The target was a PF08922 domain protein from Leptospira, with the sequence: MNSVTIQFQATVWIYPGKGGWHFLTLPVKISKEIRTILDKTHRSWGMIPVLAKIGITSWNTSIFPEKNSIKYVLPLKANVRKKEKITVNQKVRVSITIQF

The starting design was an 87-residue minibinder, with the sequence: SREEVLEDIDELLVLASYSVDQGMDESLIQMILKAAENKAKANGLYTEEVKRRIEKVKKALSEKNYEQTKKAIDEAMDFLEKEFGNQ

Modelled complex:
């Protein structure tokens, strides 16, 4: 089993829906790198399980594609945001690990 | 823990609403809803009432009634929190 860890920075935004869920949008360059790896490993570009890490907190989640864009979004659970003191409009450094 | 499971289900349900807002293909949204059902099933939370509420979402989605789809999602999230979140 091979894995790839990718690091990036992104600014936290809030989806104006129920629960006040927070998201990150992966940069275009990072999103393209992920799609290239998925193509080489014959994986779909849909919902992709990842191990995410911010600061000292790691959690399992998925990245999800945006419509009409190459980019992915990453949800930020409330528990992670509390532990790492993350707020809206904050730029955060994230790593995600994808297993192929 | 139950709190973690409920947060995981909420994450998936919010992703479904986000995906509706983005105009994503119905097949992706159905996949997200299936993942939420599976999470509930695996953790003993897939009661008949939870099933009915998720089916209401799927029906509204299949009818392309996107406002009702998001409303049904919100109602399912409210129900899960009320029924399982306040022990």

The site on the target comprised strand residues W13, F23, T61, F64, P65, V73 and P75, loop residues Y15, K18, W21, G46, M47, E66, K67 and K77, and helical residues A78 and N79. The binder engaged it mainly through helix 1, with further contacts from the following loop and from helices 2 and 4. All structures and changes in binding described here were computed, not measured. Each variant carried one replacement and was compared with the baseline, the best design up to that point.

## D10A

The D10A variant, built from the starting design, was predicted to be the weaker binder. Position 10 lay in binder helix 1, where aspartate and alanine alike only grazed target W21. The contacts did not explain the loss, and the aspartate was kept.

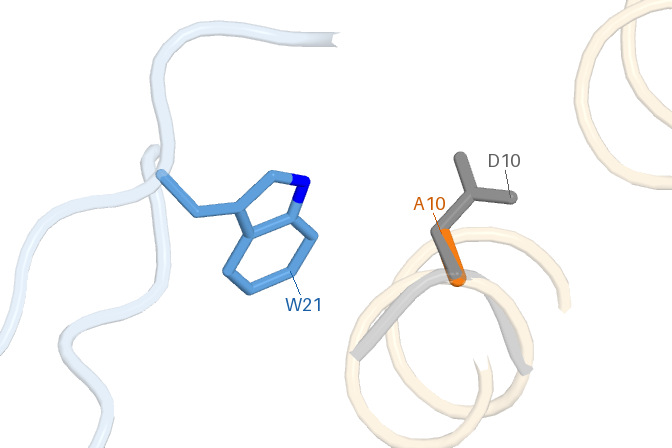
D10A beside target W21, with the old side chain in gray, the new one in orange and the target in blue. Throughout, dashed lines are the polar contacts of just the one model drawn; the text counts only contacts that most of the models share.

## V14E

When V14E was introduced into helix 1, the modelled complex was much weaker. Valine had nestled among the aromatic rings of target Y15, W21 and F23. Glutamate lost F23, reaching instead to target G17 and hydrogen bonding to the backbone of target G19. The cost of placing a charge among these rings probably outweighed the new polar contacts, and valine was retained.

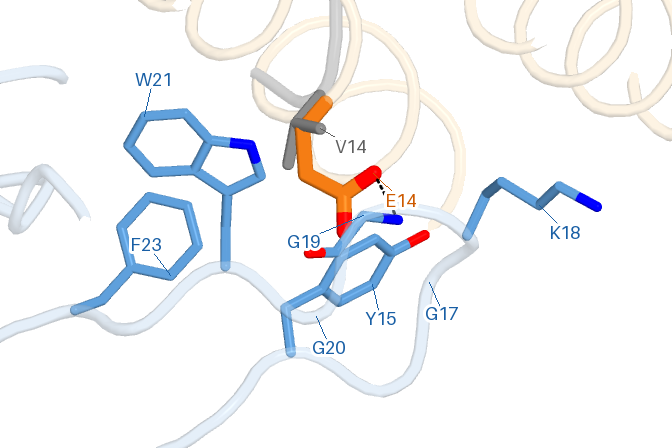
V14E with target Y15, W21, F23 and the segment from G17 to G20.

## D8P

According to the model, D8P impaired recognition of the target. The aspartate in helix 1 had formed a salt bridge with target K77, whereas proline made no lasting contact. Binder E7 also lost its hydrogen bond to the backbone of target N79. Proline lacks an amide hydrogen and may have disturbed the helix as well as removing the charge. It was not adopted.

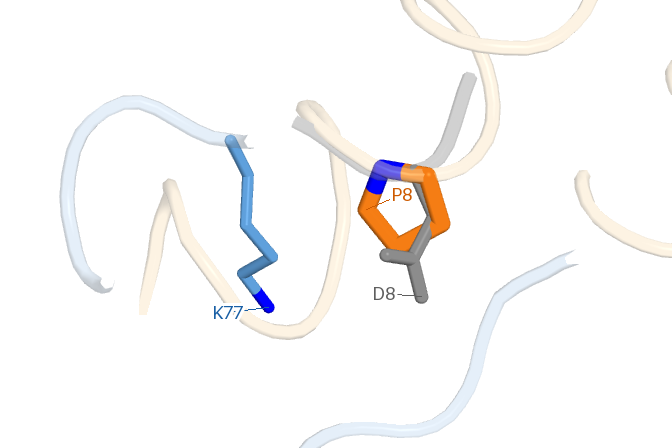
D8P with target K77.

## G23K

In the computational screen, G23K was predicted to leave binding essentially unchanged. At this position in the loop after helix 1, both glycine and lysine made only marginal contact with target K67. The added charge apparently had little to interact with, and the baseline stood.

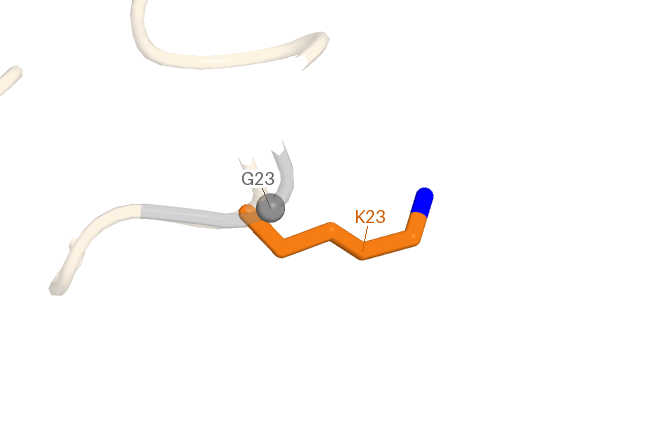
G23K, with no target residue near enough to be drawn.

## M24G

The M24G variant was predicted to bind about as well as the baseline. The loop methionine had rested against target P65 and K67, while glycine merely brushed K67, and binder D25 lost its salt bridge to that lysine. New contacts from binder L12 to target M47 and from binder Y18 to target E66 may have compensated. The replacement was not carried forward.

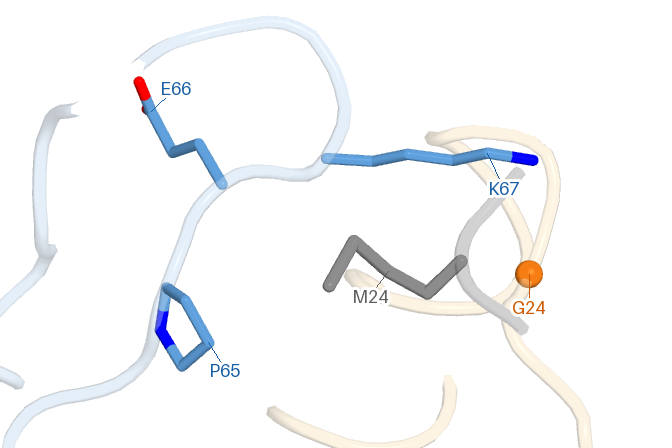
M24G with target P65, E66 and K67.

## D10Y

With D10Y in helix 1, the computed complex was weaker. Tyrosine lay against target W21, which aspartate had scarcely reached, but binder M77 and D78 lost their close contact with target K18. A fuller contact with the tryptophan thus brought no net benefit, and the variant was set aside.

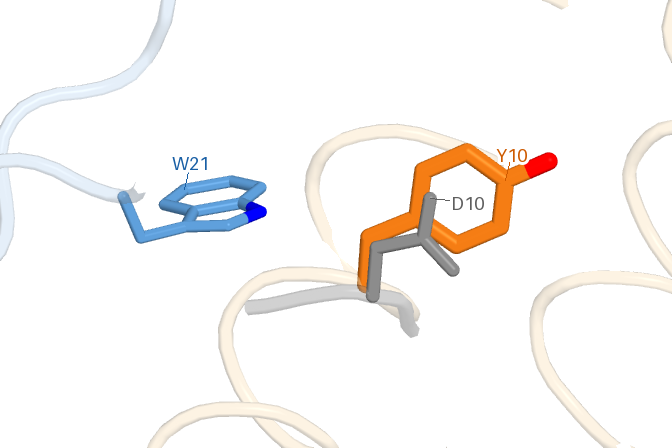
D10Y with target W21.

## E11M

The model indicated that E11M enhanced recognition of the target. In helix 1, glutamate had contacted target W21, P75 and K77 and hydrogen bonded to target T61. Methionine kept W21 and P75, gave up K77 and T61, and reached target F64. A flexible, nonpolar side chain plausibly suited this largely hydrophobic surface better than a carboxylate, which must shed water to approach it.

Elsewhere, binder L12 also met target F64, and binder Y18 and Q22 engaged target E66, although binder E7 lost its hydrogen bond to target N79. The E11M variant became the baseline.

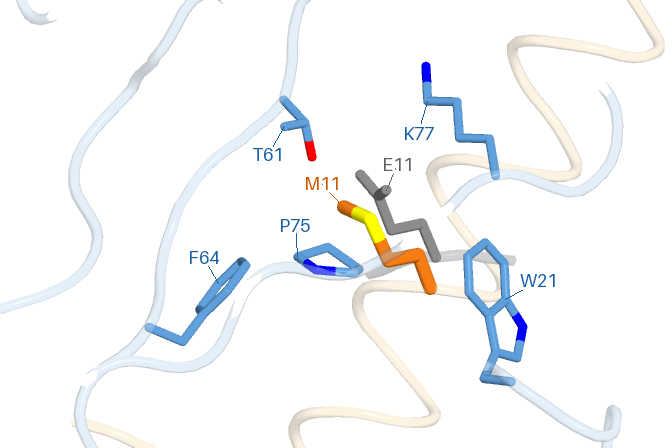
E11M with target W21, T61, F64, P75 and K77.

## S17I

S17I was predicted to weaken binding relative to the new baseline. The serine in helix 1 had sat against target Y15, but the larger isoleucine hardly met it. A branched side chain may have been too bulky for this close approach, and serine was kept.

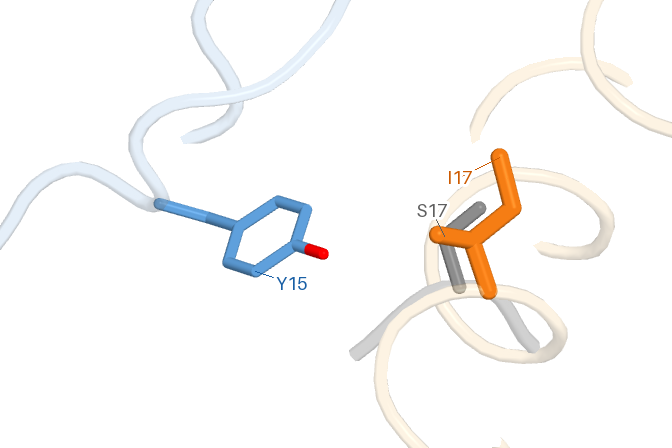
S17I with target Y15.

## D21L

The D21L variant was computed to be neither appreciably stronger nor weaker as a binder. The aspartate, late in helix 1, had lain against target Y15 and hydrogen bonded to it, while leucine kept only a glancing contact. That hydrogen bond therefore appeared dispensable. The baseline was unchanged.

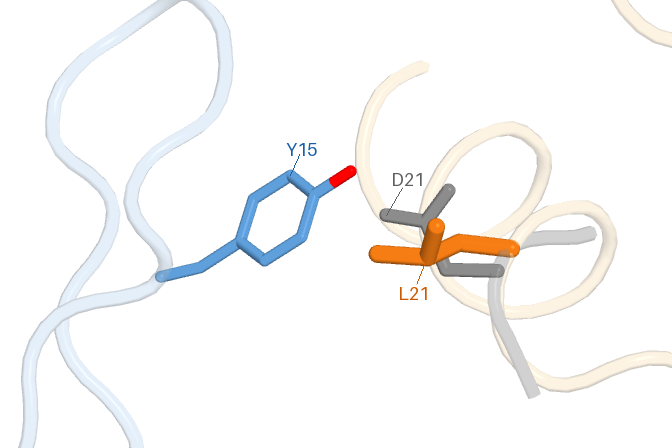
D21L with target Y15.

## M77D

When M77D was introduced into helix 4, the predicted complex was weaker. Both side chains contacted target K18, but aspartate gained no salt bridge with it. Contacts from binder Y18 to target V73 and from binder Q22 to target E66 were also lost. Methionine, which was retained, may have been the better partner for the hydrocarbon portion of the lysine.

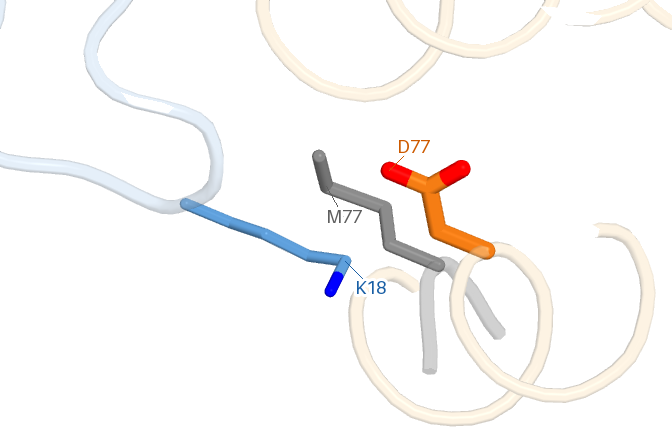
M77D with target K18.

## M24G with E11M present

According to the model, M24G left recognition largely intact on this baseline too. The loop methionine had here contacted target E66 and K67, and glycine made no persistent contact. Binder Q22 lost its hold on target K67 while binder D25 settled against it. This side chain appeared dispensable in both backgrounds, but its removal offered no gain and was not adopted.

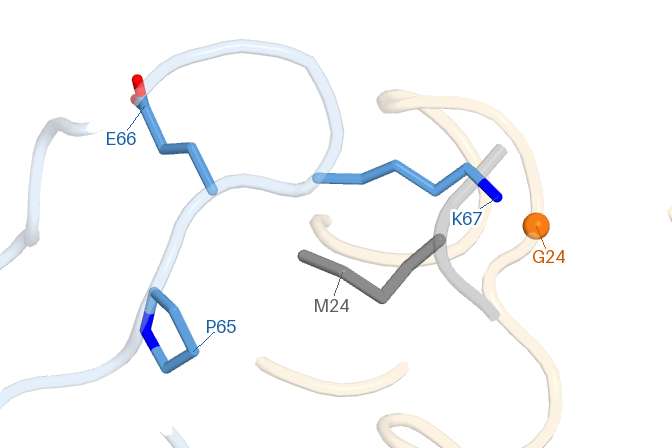
M24G with target P65, E66 and K67.

## Y18R

In the screen, Y18R was predicted to leave binding about the same. The tyrosine in helix 1 had contacted target W13, Y15 and V73 and hydrogen bonded to target E66. Arginine stayed against both aromatic rings, lost V73 and formed a salt bridge with E66. The exchange of nonpolar contact for a charge pair seemed roughly even, and tyrosine remained.

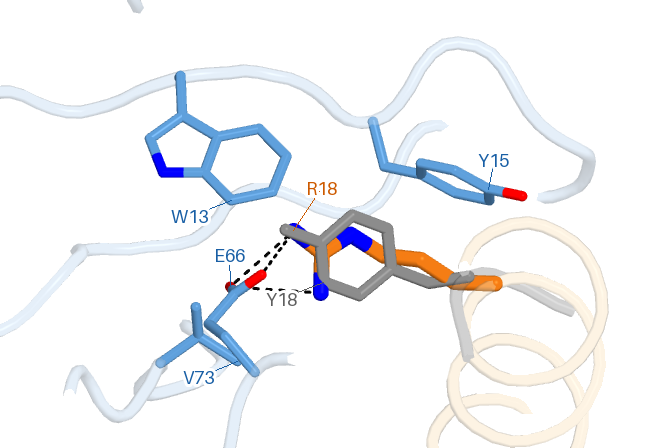
Y18R with target W13, Y15, E66 and V73.

## D10V

The D10V variant was predicted to be a much weaker binder and was discarded. Valine made fuller contact with target W21 than aspartate had, but binder Y18 lost target E66 and V73, and binder Q22 also drew away from E66. Since alanine, tyrosine and valine all fared worse, the aspartate may have contributed through its charge or its effect on helix 1, in a way the direct contacts did not reveal.

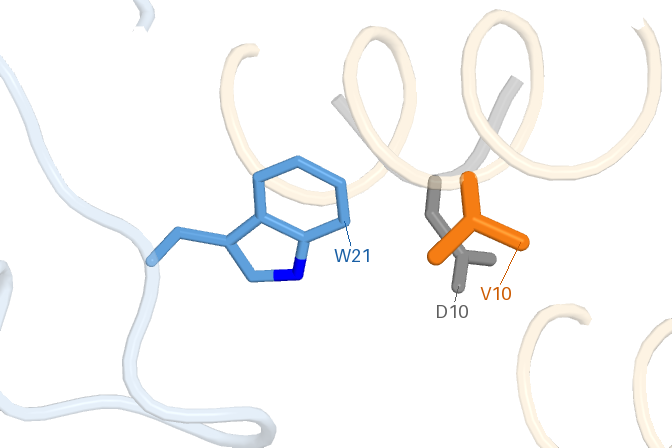
D10V with target W21.

## D21I

With D21I in helix 1, the modelled complex was about as tight as before. Like leucine, isoleucine gave up the hydrogen bond to target Y15 and only skimmed its ring. Binder D25 lost its salt bridge to target K67, while binder M24 and L28 gained target P65 and G46, respectively. The hydrogen bond again seemed inessential, and the baseline stood.

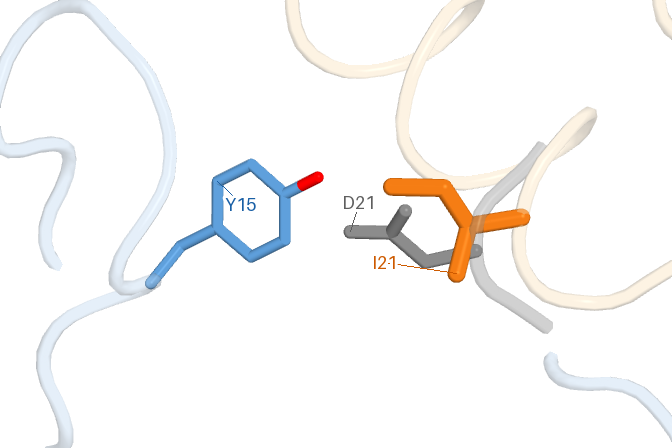
D21I with target Y15.

## I32L

The model suggested that I32L left recognition essentially as it was. From helix 2, leucine met target F64 more fully than isoleucine did in this baseline. However, binder L12 lost that same phenylalanine and binder A35 lost target M47, so the changes may have cancelled. Isoleucine was kept.

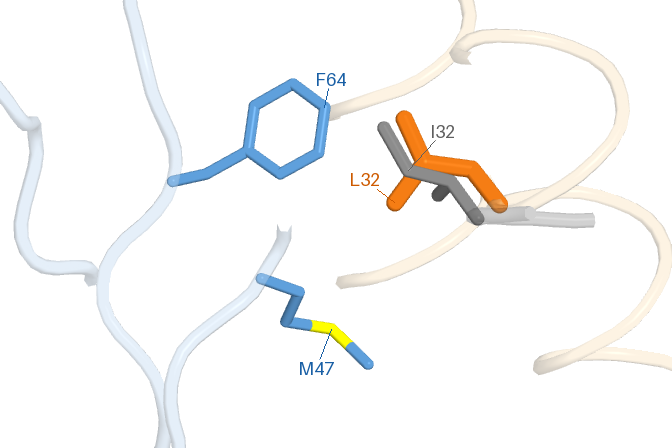
I32L with target M47 and F64.

## S17Y

S17Y was predicted to weaken binding greatly. Tyrosine preserved the serine's contact with target Y15, but elsewhere on helix 1, binder L12 lost target F64 and binder Y18 and Q22 lost contacts with target E66. Taken with S17I, this suggested that a large side chain could not fit here without shifting the interface. Serine again remained.

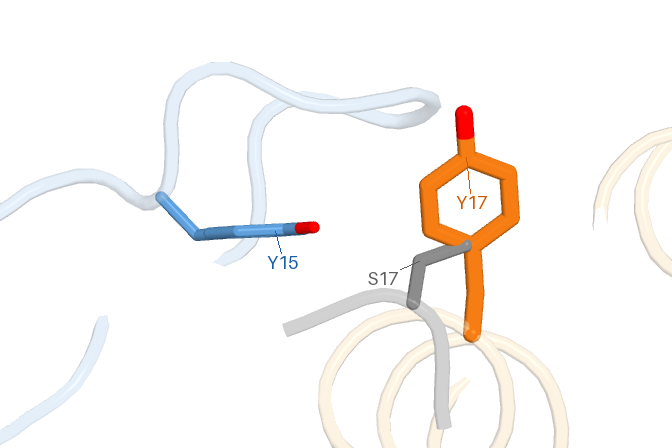
S17Y with target Y15.

## D21W

The D21W variant was computed to bind more weakly than the baseline and was not retained. Where aspartate had hydrogen bonded to target Y15, the new tryptophan found no stable partner on the target. Binder L12 also lost target F64, and binder M24 lost target E66. Because leucine and isoleucine had been tolerated, bulk was a likelier cause than the missing hydrogen bond.

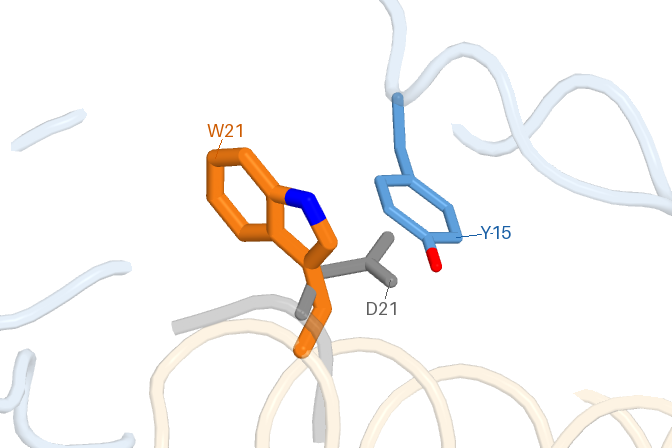
Binder replacement D21W with target Y15.

## L15V

When L15V was introduced into helix 1, the predicted complex was tighter. Valine contacted target F23 and F64, as leucine had, and binder M24 gained target P65. That added contact had also appeared in less favorable variants, so it did not explain the gain by itself. The shorter side chain may have fitted the two rings more comfortably. L15V joined E11M in the baseline.

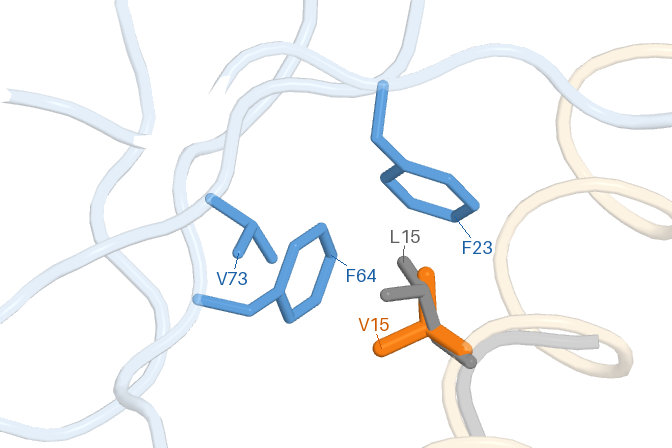
L15V with target F23, F64 and V73.

## D78A

According to the model, D78A left recognition of the target about the same. The aspartate in helix 4 had lain alongside target K18 in a salt bridge, whereas alanine scarcely reached the lysine. Charge pairs often yield little net energy when water competes for them, which may have applied here. The replacement was not carried forward.

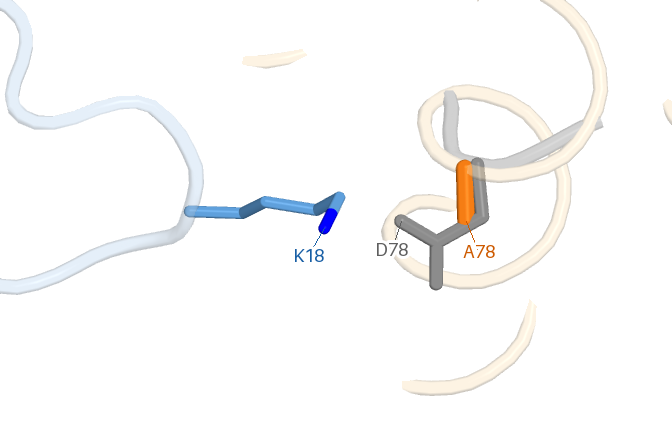
D78A with target K18.

## The final design and the preferences of the target

The best design carried E11M and L15V and was predicted to bind far better than the starting design, with a confidently modelled interface. Its sequence was: SREEVLEDIDMLLVVASYSVDQGMDESLIQMILKAAENKAKANGLYTEEVKRRIEKVKKALSEKNYEQTKKAIDEAMDFLEKEFGNQ

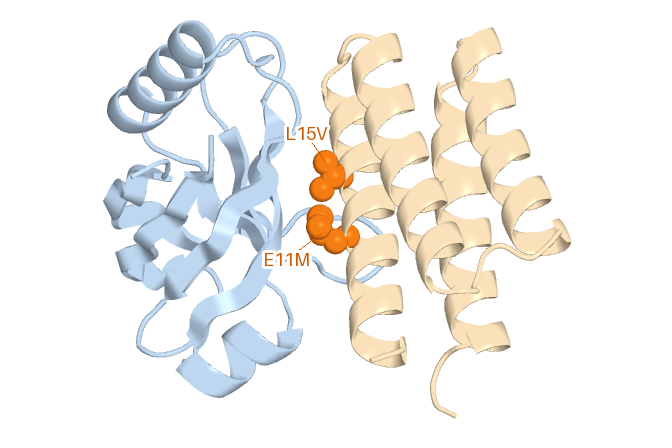
The final complex, with the target in pale blue, the binder in pale orange and the side chains introduced by E11M and L15V as orange spheres.

The predictions favored a nonpolar face on binder helix 1, set against target Y15, W21, F23, F64 and P75. It was best served by methionine rather than glutamate at binder position 11, valine rather than glutamate at 14, and valine rather than leucine at 15. Around it, they favored binder D8 paired with target K77, a small serine at binder position 17 beside target Y15, and binder M77 against target K18. Aspartate was also preferred at binder position 10, although the reason remained unclear.

Other binder positions were more permissive. Position 18 accepted tyrosine or arginine, each able to lie against target W13 and Y15 while offering a polar group to target E66. Position 21 tolerated medium-sized aliphatic side chains, and the replacements tried at 23, 24, 32 and 78 made little predicted difference. The changes most strongly disfavored were glutamate at 14, valine at 10 and tyrosine at 17. The predictions also argued against proline at 8, alanine or tyrosine at 10, isoleucine at 17, tryptophan at 21 and aspartate at 77.